# Nanobody design against a 5-oxoprolinase subunit B family protein

Our target was a 5-oxoprolinase subunit B family protein from Pseudomonadota, possibly a single domain of it.

Target sequence: ICIRDRGKTIEIPVDYGGEYATDLPALCDLSGLSDREVVRIHHEATYRVFALGSAPGFGYLHGLDPRIYMPRKTVPSLKIPKGCVTIGGMQTGVAMLTGPNGWNSIGFATLEMFDPTLPSPAMMAPGDTVRFLPARIEL

Starting nanobody, numbered sequentially along the chain: QVQLQESGGGLVQAGGSLRLSCVASGRTSDLNGMVWFRQAPGKERKFVAAIVDGKPYYAESVKGRFTISRDNAKNTVHLQMNSLKPEDTAVYYCHSETKGGEYTYWGKGTQVTVSS

Structure prediction before any mutation:
Amino acid sequence: ICIRDRGKTIEIPVDYGGEYATDLPALCDLSGLSDREVVRIHHEATYRVFALGSAPGFGYLHGLDPRIYMPRKTVPSLKIPKGCVTIGGMQTGVAMLTGPNGWNSIGFATLEMFDPTLPSPAMMAPGDTVRFLPARIEL
Amino acid sequence: QVQLQESGGGLVQAGGSLRLSCVASGRTSDLNGMVWFRQAPGKERKFVAAIVDGKPYYAESVKGRFTISRDNAKNTVHLQMNSLKPEDTAVYYCHSETKGGEYTYWGKGTQVTVSS
């Protein structure tokens, strides 16, 4: 069955590294990769929105290269800022709420992805394509 | 709902080979690939290899020496480890998660010891 691709392509500028990449050192340890290699692998991949989460506008993104796989934390971080670019197992996503979160932060995105005043509040929908664009790399 | 069980570890001399297996049981249809990690004594856990949608991936330290494969009929993933070195000594864990990421599973681990 041939289904017309109904998804749009969303490009998200990301500041990789820096103060929000609190889990990047641990990911480098786990993967055996340098921070530059982790960042490269993350942003060069093309992702697909698999499903939306319960947090408004949060998309579970599929397509993560397993070399940078990082299991969700067993003890969540107490406060992950909204905007953190994160890895949770085989998935990646952008945090939509500041608060406790078990995903692993490697960067930050300022793009607003949920606006309840719009007719279509969530930027992402299942089937959309997502690419991360490195706006800044501070390693 | 899913259990992962590793087997095939043991003691081997450097240059030797071992074949690890990870058998998945229970509701395995929702699993999204299979990943091997290892943890050497006193070290942090490290990525070794993964197979996702039939495509293998390897850590650089094992590429060319280890081969991951999947036997779909038996819900089993194998890790063929050749040209083993003392630095390969570790407990090897298989790991998987559901496609939605809501559940994660770890095996109990299997010890691999490579003597010089």

Every structure and outcome here came from computer prediction, and none was measured in a laboratory.

## 1. Glu97→His

We began with Glu97→His in the nanobody's CDR3, and this variant came out behind the starting design in the prediction. The glutamate had rested against the target's Tyr69, Gly89 and Met90, hydrogen bonding to Tyr69 and to the Met90 backbone. Histidine kept all of that except the bond to Tyr69. A carboxylate is a good partner for a tyrosine hydroxyl, so that bond was the likely loss. The starting design remained the baseline.

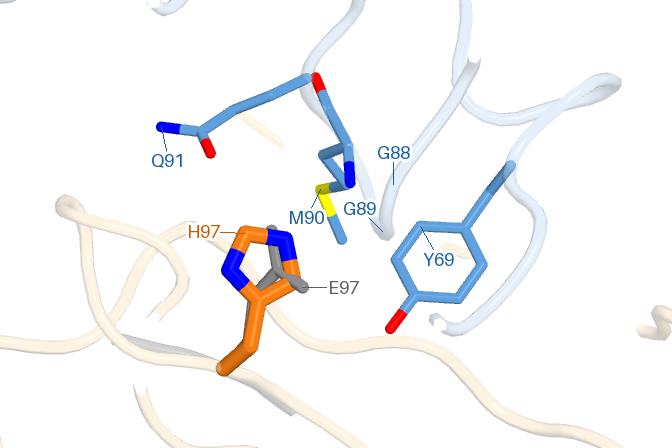
Glu97→His is shown with the old side chain in gray, the new one in orange, and target residues including Tyr69, Gly89 and Met90 in blue. Here and below, any dashes link polar atoms that lie close in one sampled model; the text counts only contacts that most of the models share.

## 2. Asn32→Trp

Next came Asn32→Trp in CDR1, which was expected to give a stronger binder. The small, polar asparagine had only brushed the target's His62 and Met90. Tryptophan settled against Tyr69 and Met90, an aromatic ring and a flexible, nonpolar side chain that both suit a broad indole. Covering that surface probably explained the gain. The variant with Trp32 became the baseline.

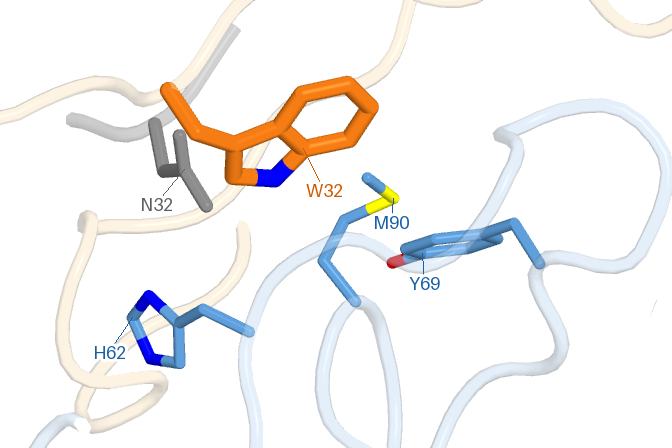
Asn32→Trp is shown with the target's His62, Tyr69 and Met90.

## 3. Tyr57→Trp

With Tyr57→Trp in CDR2, the design fell behind the baseline in the prediction. Tyrosine had lain along the target loop formed by Asp65, Pro66 and Arg67. Tryptophan still reached Asp65 and Pro66, but no longer Arg67. Perhaps the larger ring fitted this loop less well, though the missing contact alone need not have been the cause. We kept Tyr57.

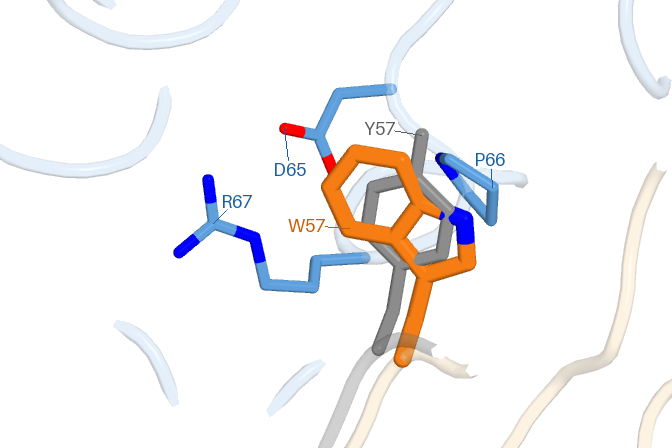
Tyr57→Trp is shown beside the target's Asp65, Pro66 and Arg67.

## 4. Ala50→Ile

Ala50→Ile, also in CDR2, was expected to make a weaker binder. The alanine had touched the target's Pro66, and isoleucine reached Tyr69 as well, while the nanobody's His95 picked up Pro71. But look at the neighbors. The nanobody's Phe47 lost Pro66 and Arg67, and its Tyr57 lost Asp65. The branched side chain seemed to disturb how those aromatic residues sat on the loop, so the alanine stayed.

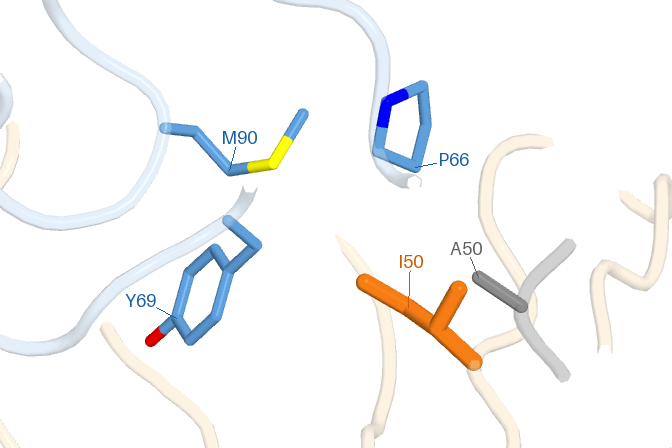
Ala50→Ile is shown with the target's Pro66, Tyr69 and Met90.

## 5. Tyr58→Phe, His95→Ile and Glu97→Leu

This variant combined Tyr58→Phe in CDR2 with His95→Ile and Glu97→Leu in CDR3, and it came out far behind in the prediction. It could not be placed reliably on the target, so we had no new contacts to read.

In the baseline, Tyr58 only grazed the target's Arg67. His95 and Glu97, however, both hydrogen bonded to the target's Tyr69, and Glu97 also bonded to the Met90 backbone. Isoleucine and leucine side chains cannot make such bonds. That was a plausible cause, although no one replacement could be singled out, and none was kept.

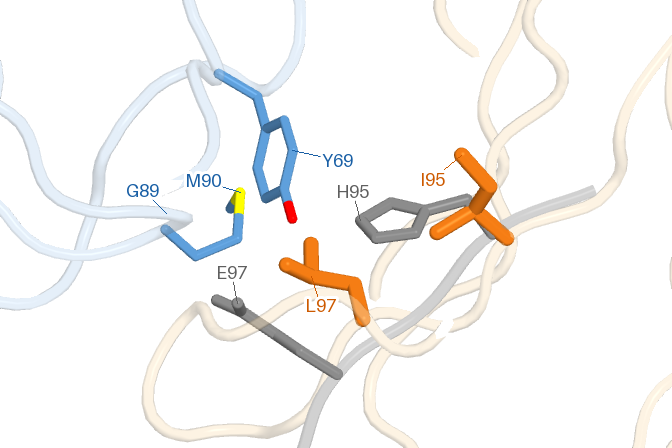
Glu97→Leu and His95→Ile are shown near the target's Tyr69, Gly89 and Met90, with the variant laid onto the earlier design's pose.

## 6. Trp32→Tyr, Tyr57→Phe and Gly100→Asp

Here we had Trp32→Tyr in CDR1, Tyr57→Phe in CDR2 and Gly100→Asp in CDR3, together expected to give a much weaker binder. Tyr32 kept the target's Met90, reached His62 and hydrogen bonded to the Gly63 backbone, but gave up Tyr69. Phe57 held Asp65 and Pro66 and let go of Arg67. Asp100, like the glycine before it, only skimmed Phe50, Arg72 and Gln91, with a faint new touch on Tyr60.

The nanobody's Lys99 even gained contact with the target's Phe50 and a backbone hydrogen bond to Gln91. Losing the tryptophan's cover of Tyr69 may have outweighed these gains, but the effects could not be separated. The baseline stood.

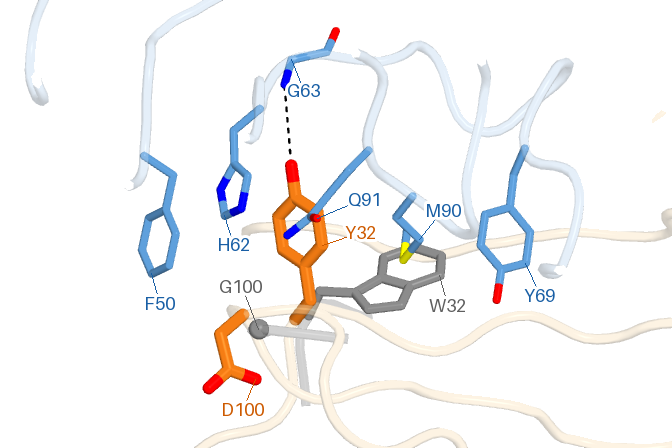
Trp32→Tyr and Gly100→Asp are shown with the target's Phe50, His62, Gly63, Tyr69, Met90 and Gln91.

## 7. Ala50→Thr

Ala50→Thr put the design far behind the baseline in the prediction. Threonine touched the target's Pro66, as alanine had, and the neighbors suffered just as they had with isoleucine: Phe47 came off Pro66 and Arg67, and Tyr57 came off Asp65. One replacement was polar and the other nonpolar, but both branch close to the backbone. The shared losses suggested that this CDR2 position had little room to spare. Ala50 was retained.

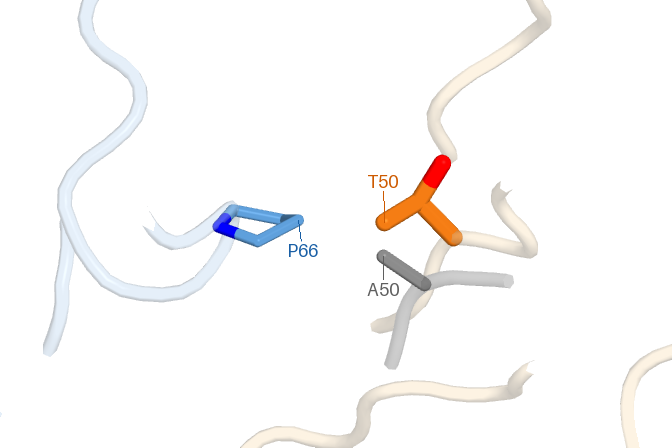
Ala50→Thr is shown next to the target's Pro66.

## 8. Glu97→Arg

Returning to CDR3, we came to Glu97→Arg, expected to be a much weaker binder. No dependable arrangement of the complex emerged. Arginine reversed the charge and put a long hydrogen bond donor where a shorter acceptor had met the target's Tyr69 and the Met90 backbone. Taken with the histidine result, this suggested that the site depended on the size and bonding pattern of glutamate, which we kept.

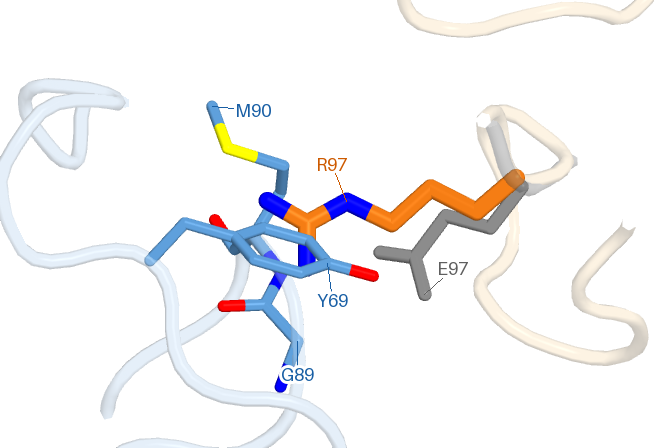
Glu97→Arg is shown near the target's Tyr69, Gly89 and Met90, with the variant laid onto the earlier design's pose.

## 9. Tyr57→Arg, His95→Tyr and Gly101→Ser

Tyr57→Arg in CDR2, joined by His95→Tyr and Gly101→Ser in CDR3, came out far behind in the prediction. Arg57 kept the target's Pro66 and formed a salt bridge with Asp65, but also brought its positive charge close to Arg67. Tyr95 leaned on Pro71, abandoning histidine's contact and hydrogen bond with Tyr69. Ser101 made a backbone hydrogen bond to Arg72, which glycine had only brushed, and another bond to Gln91.

Elsewhere, the nanobody's Trp32 shifted from Tyr69 to His62 and Gln91. Its Phe37 also lost Tyr69 and its Val52 lost Pro66, although Val35 gained Tyr69. The loosened hold on that tyrosine may have cost more than the new polar bonds returned. We carried none of these replacements forward.

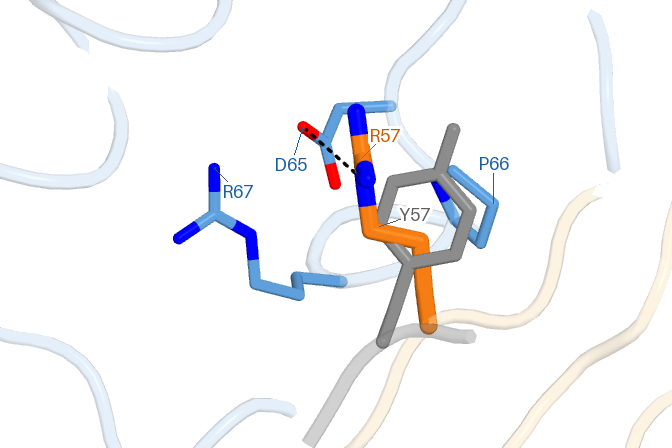
Tyr57→Arg is shown beside the target's Asp65, Pro66 and Arg67.

## 10. Lys99→Glu

Lys99→Glu in CDR3 finished about level with the baseline in the prediction. Lysine had made only glancing contact with the target's His62 and Gln91. Glutamate lay against the target's Phe50 and made a backbone hydrogen bond to His62. Since reversing the charge changed so little, its sign seemed unimportant here. The baseline kept Lys99.

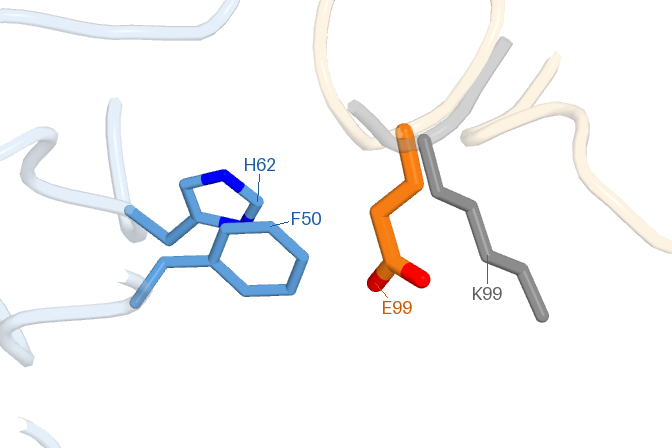
Lys99→Glu is shown with the target's Phe50 and His62.

## 11. Gly101→Lys

The replacement Gly101→Lys, further along CDR3, was expected to yield a much weaker binder. Both residues merely grazed the target's Arg72, so the contacts did not explain the drop. A positive charge near arginine might be unwelcome, or the loop might need a backbone shape that glycine adopts most easily. Gly101 stayed.

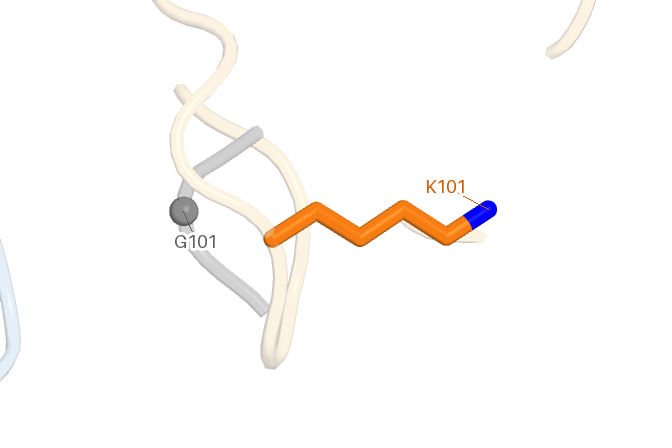
Gly101→Lys is shown with no target residue close enough to be drawn.

## 12. Gly101→Pro

At the same position, Gly101→Pro landed far behind the baseline in the prediction. Yet proline added contact with the target's Tyr60 and a backbone hydrogen bond to Arg72, and the nanobody's Val52 gained Met90. Again, the contacts offered no explanation. Proline is uncharged, so repulsion could not account for both results. A need for glycine's backbone freedom fitted better, and we kept the glycine.

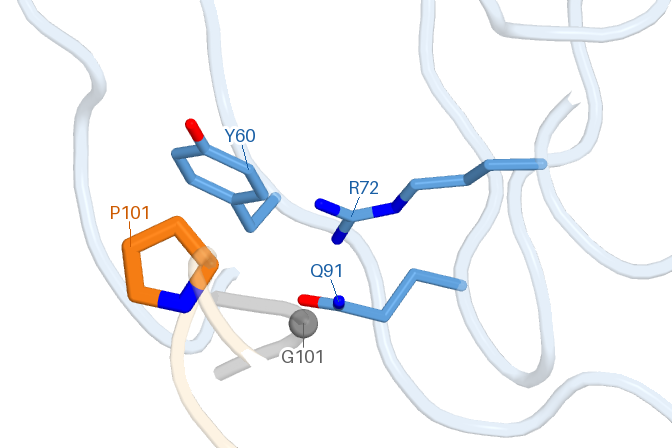
Gly101→Pro is shown with the target's Tyr60, Arg72 and Gln91, with the old binder laid onto the new pose.

## 13. Tyr57→Leu, Lys99→Ser and Gly101→Gln

This variant carried Tyr57→Leu in CDR2 with Lys99→Ser and Gly101→Gln in CDR3, and was expected to be a much weaker binder. Its position on the target was too uncertain to interpret. It removed the aromatic ring that had lain along the target's Asp65, Pro66 and Arg67, and changed two residues that had only lightly touched His62, Gln91 and Arg72. Earlier replacements made positions 57 and 101 the likelier suspects, without settling the matter. The baseline was unchanged.

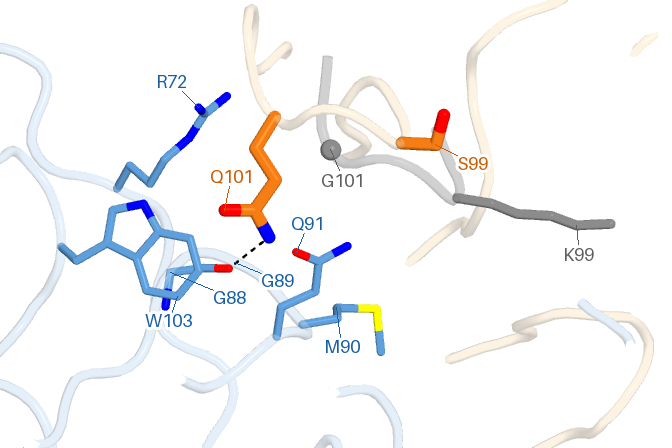
Gly101→Gln and Lys99→Ser are shown with target residues including Arg72, Met90 and Gln91.

## 14. Lys99→Ile

With Lys99→Ile in CDR3, the design came out ahead in the prediction. In place of lysine's faint contacts with the target's His62 and Gln91, isoleucine rested on Phe50. Remember that glutamate had reached the same ring without a gain. The difference was probably that a nonpolar side chain could cover it without the cost of drawing a charge away from water. Ile99 joined Trp32 in the new baseline.

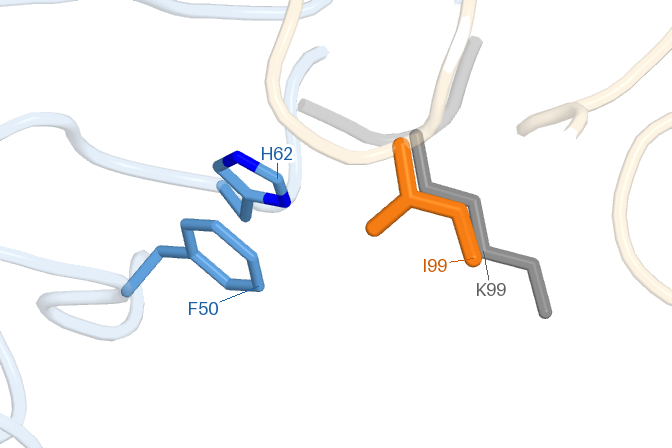
Lys99→Ile is shown with the target's Phe50 and His62.

## 15. Pro56→Gly, Ile99→Val and Glu102→Ala

Pro56→Gly in CDR2, together with Ile99→Val and Glu102→Ala in CDR3, was expected to make a stronger binder than that baseline. Valine preserved the nonpolar contact with the target's Phe50, while positions 56 and 102 made no consistent contact before or after. The nanobody's Val35 gained Tyr69, but its Tyr57 lost Arg67 and its Gly100 lost a backbone hydrogen bond to Gln91.

The contacts gave no clear reason for the gain, and no single replacement could take the credit. The loops may simply have settled more comfortably. All three replacements were kept.

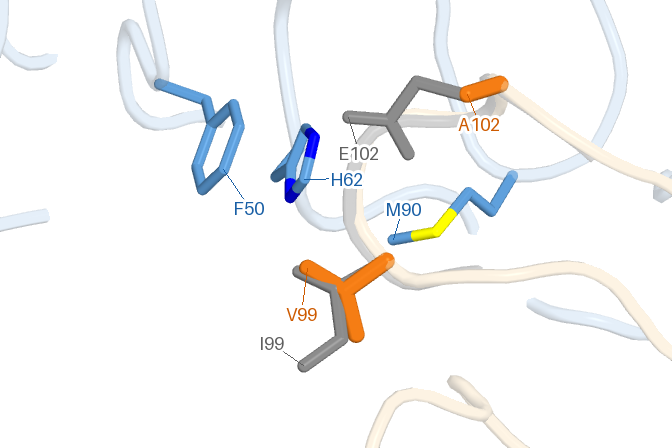
Ile99→Val and Glu102→Ala are shown with the target's Phe50, His62 and Met90.

## What the predictions favored

That last variant was the best overall. It differed from the start by Asn32→Trp, Pro56→Gly, Lys99→Val and Glu102→Ala, and came out far ahead of it in the prediction, with a confidently modelled interface.

Final nanobody: QVQLQESGGGLVQAGGSLRLSCVASGRTSDLWGMVWFRQAPGKERKFVAAIVDGKGYYAESVKGRFTISRDNAKNTVHLQMNSLKPEDTAVYYCHSETVGGAYTYWGKGTQVTVSS

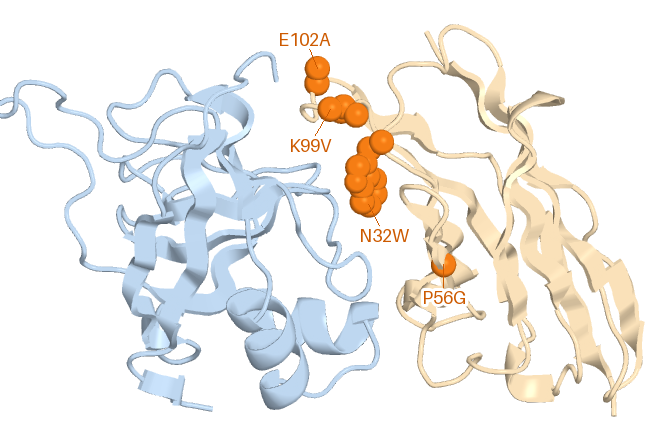
The whole final complex is shown with the target in pale blue, the binder in pale orange, and the side chains that differ from the start as orange spheres.

So what did this target want? Above all, the predictions favored surrounding its Tyr69. The nanobody's Trp32, Val35 and Phe37 supplied nonpolar surface, while His95 and Glu97 supplied hydrogen bonds. Trp32 also covered the target's Pro66 and Met90, and Glu97 bonded to the Met90 backbone. Nearby, the target's Phe50 was best met by a branched, nonpolar side chain at nanobody position 99, either isoleucine or valine.

Around the target's Pro66, the predictions favored a small alanine at nanobody position 50 and tyrosine at 57, alongside Phe47 and Val52. The framework contributed too, although it was never varied. Arg45 and Phe37 lay against the target's helical Leu30, Lys46 and Phe47 hydrogen bonded to the backbone of Asp29 and Leu30, and Phe37 and Trp106 met Pro71.

The predictions argued against adding bulk at nanobody position 50, replacing Tyr57 or Gly101, and giving up the hydrogen bonds to the target's Tyr69. Extra contacts alone were a poor guide, since several variants gained them and still fell behind. The favored designs added nonpolar cover over the target's Tyr69, Met90 and Phe50 while keeping the hydrogen bonds made by His95 and Glu97.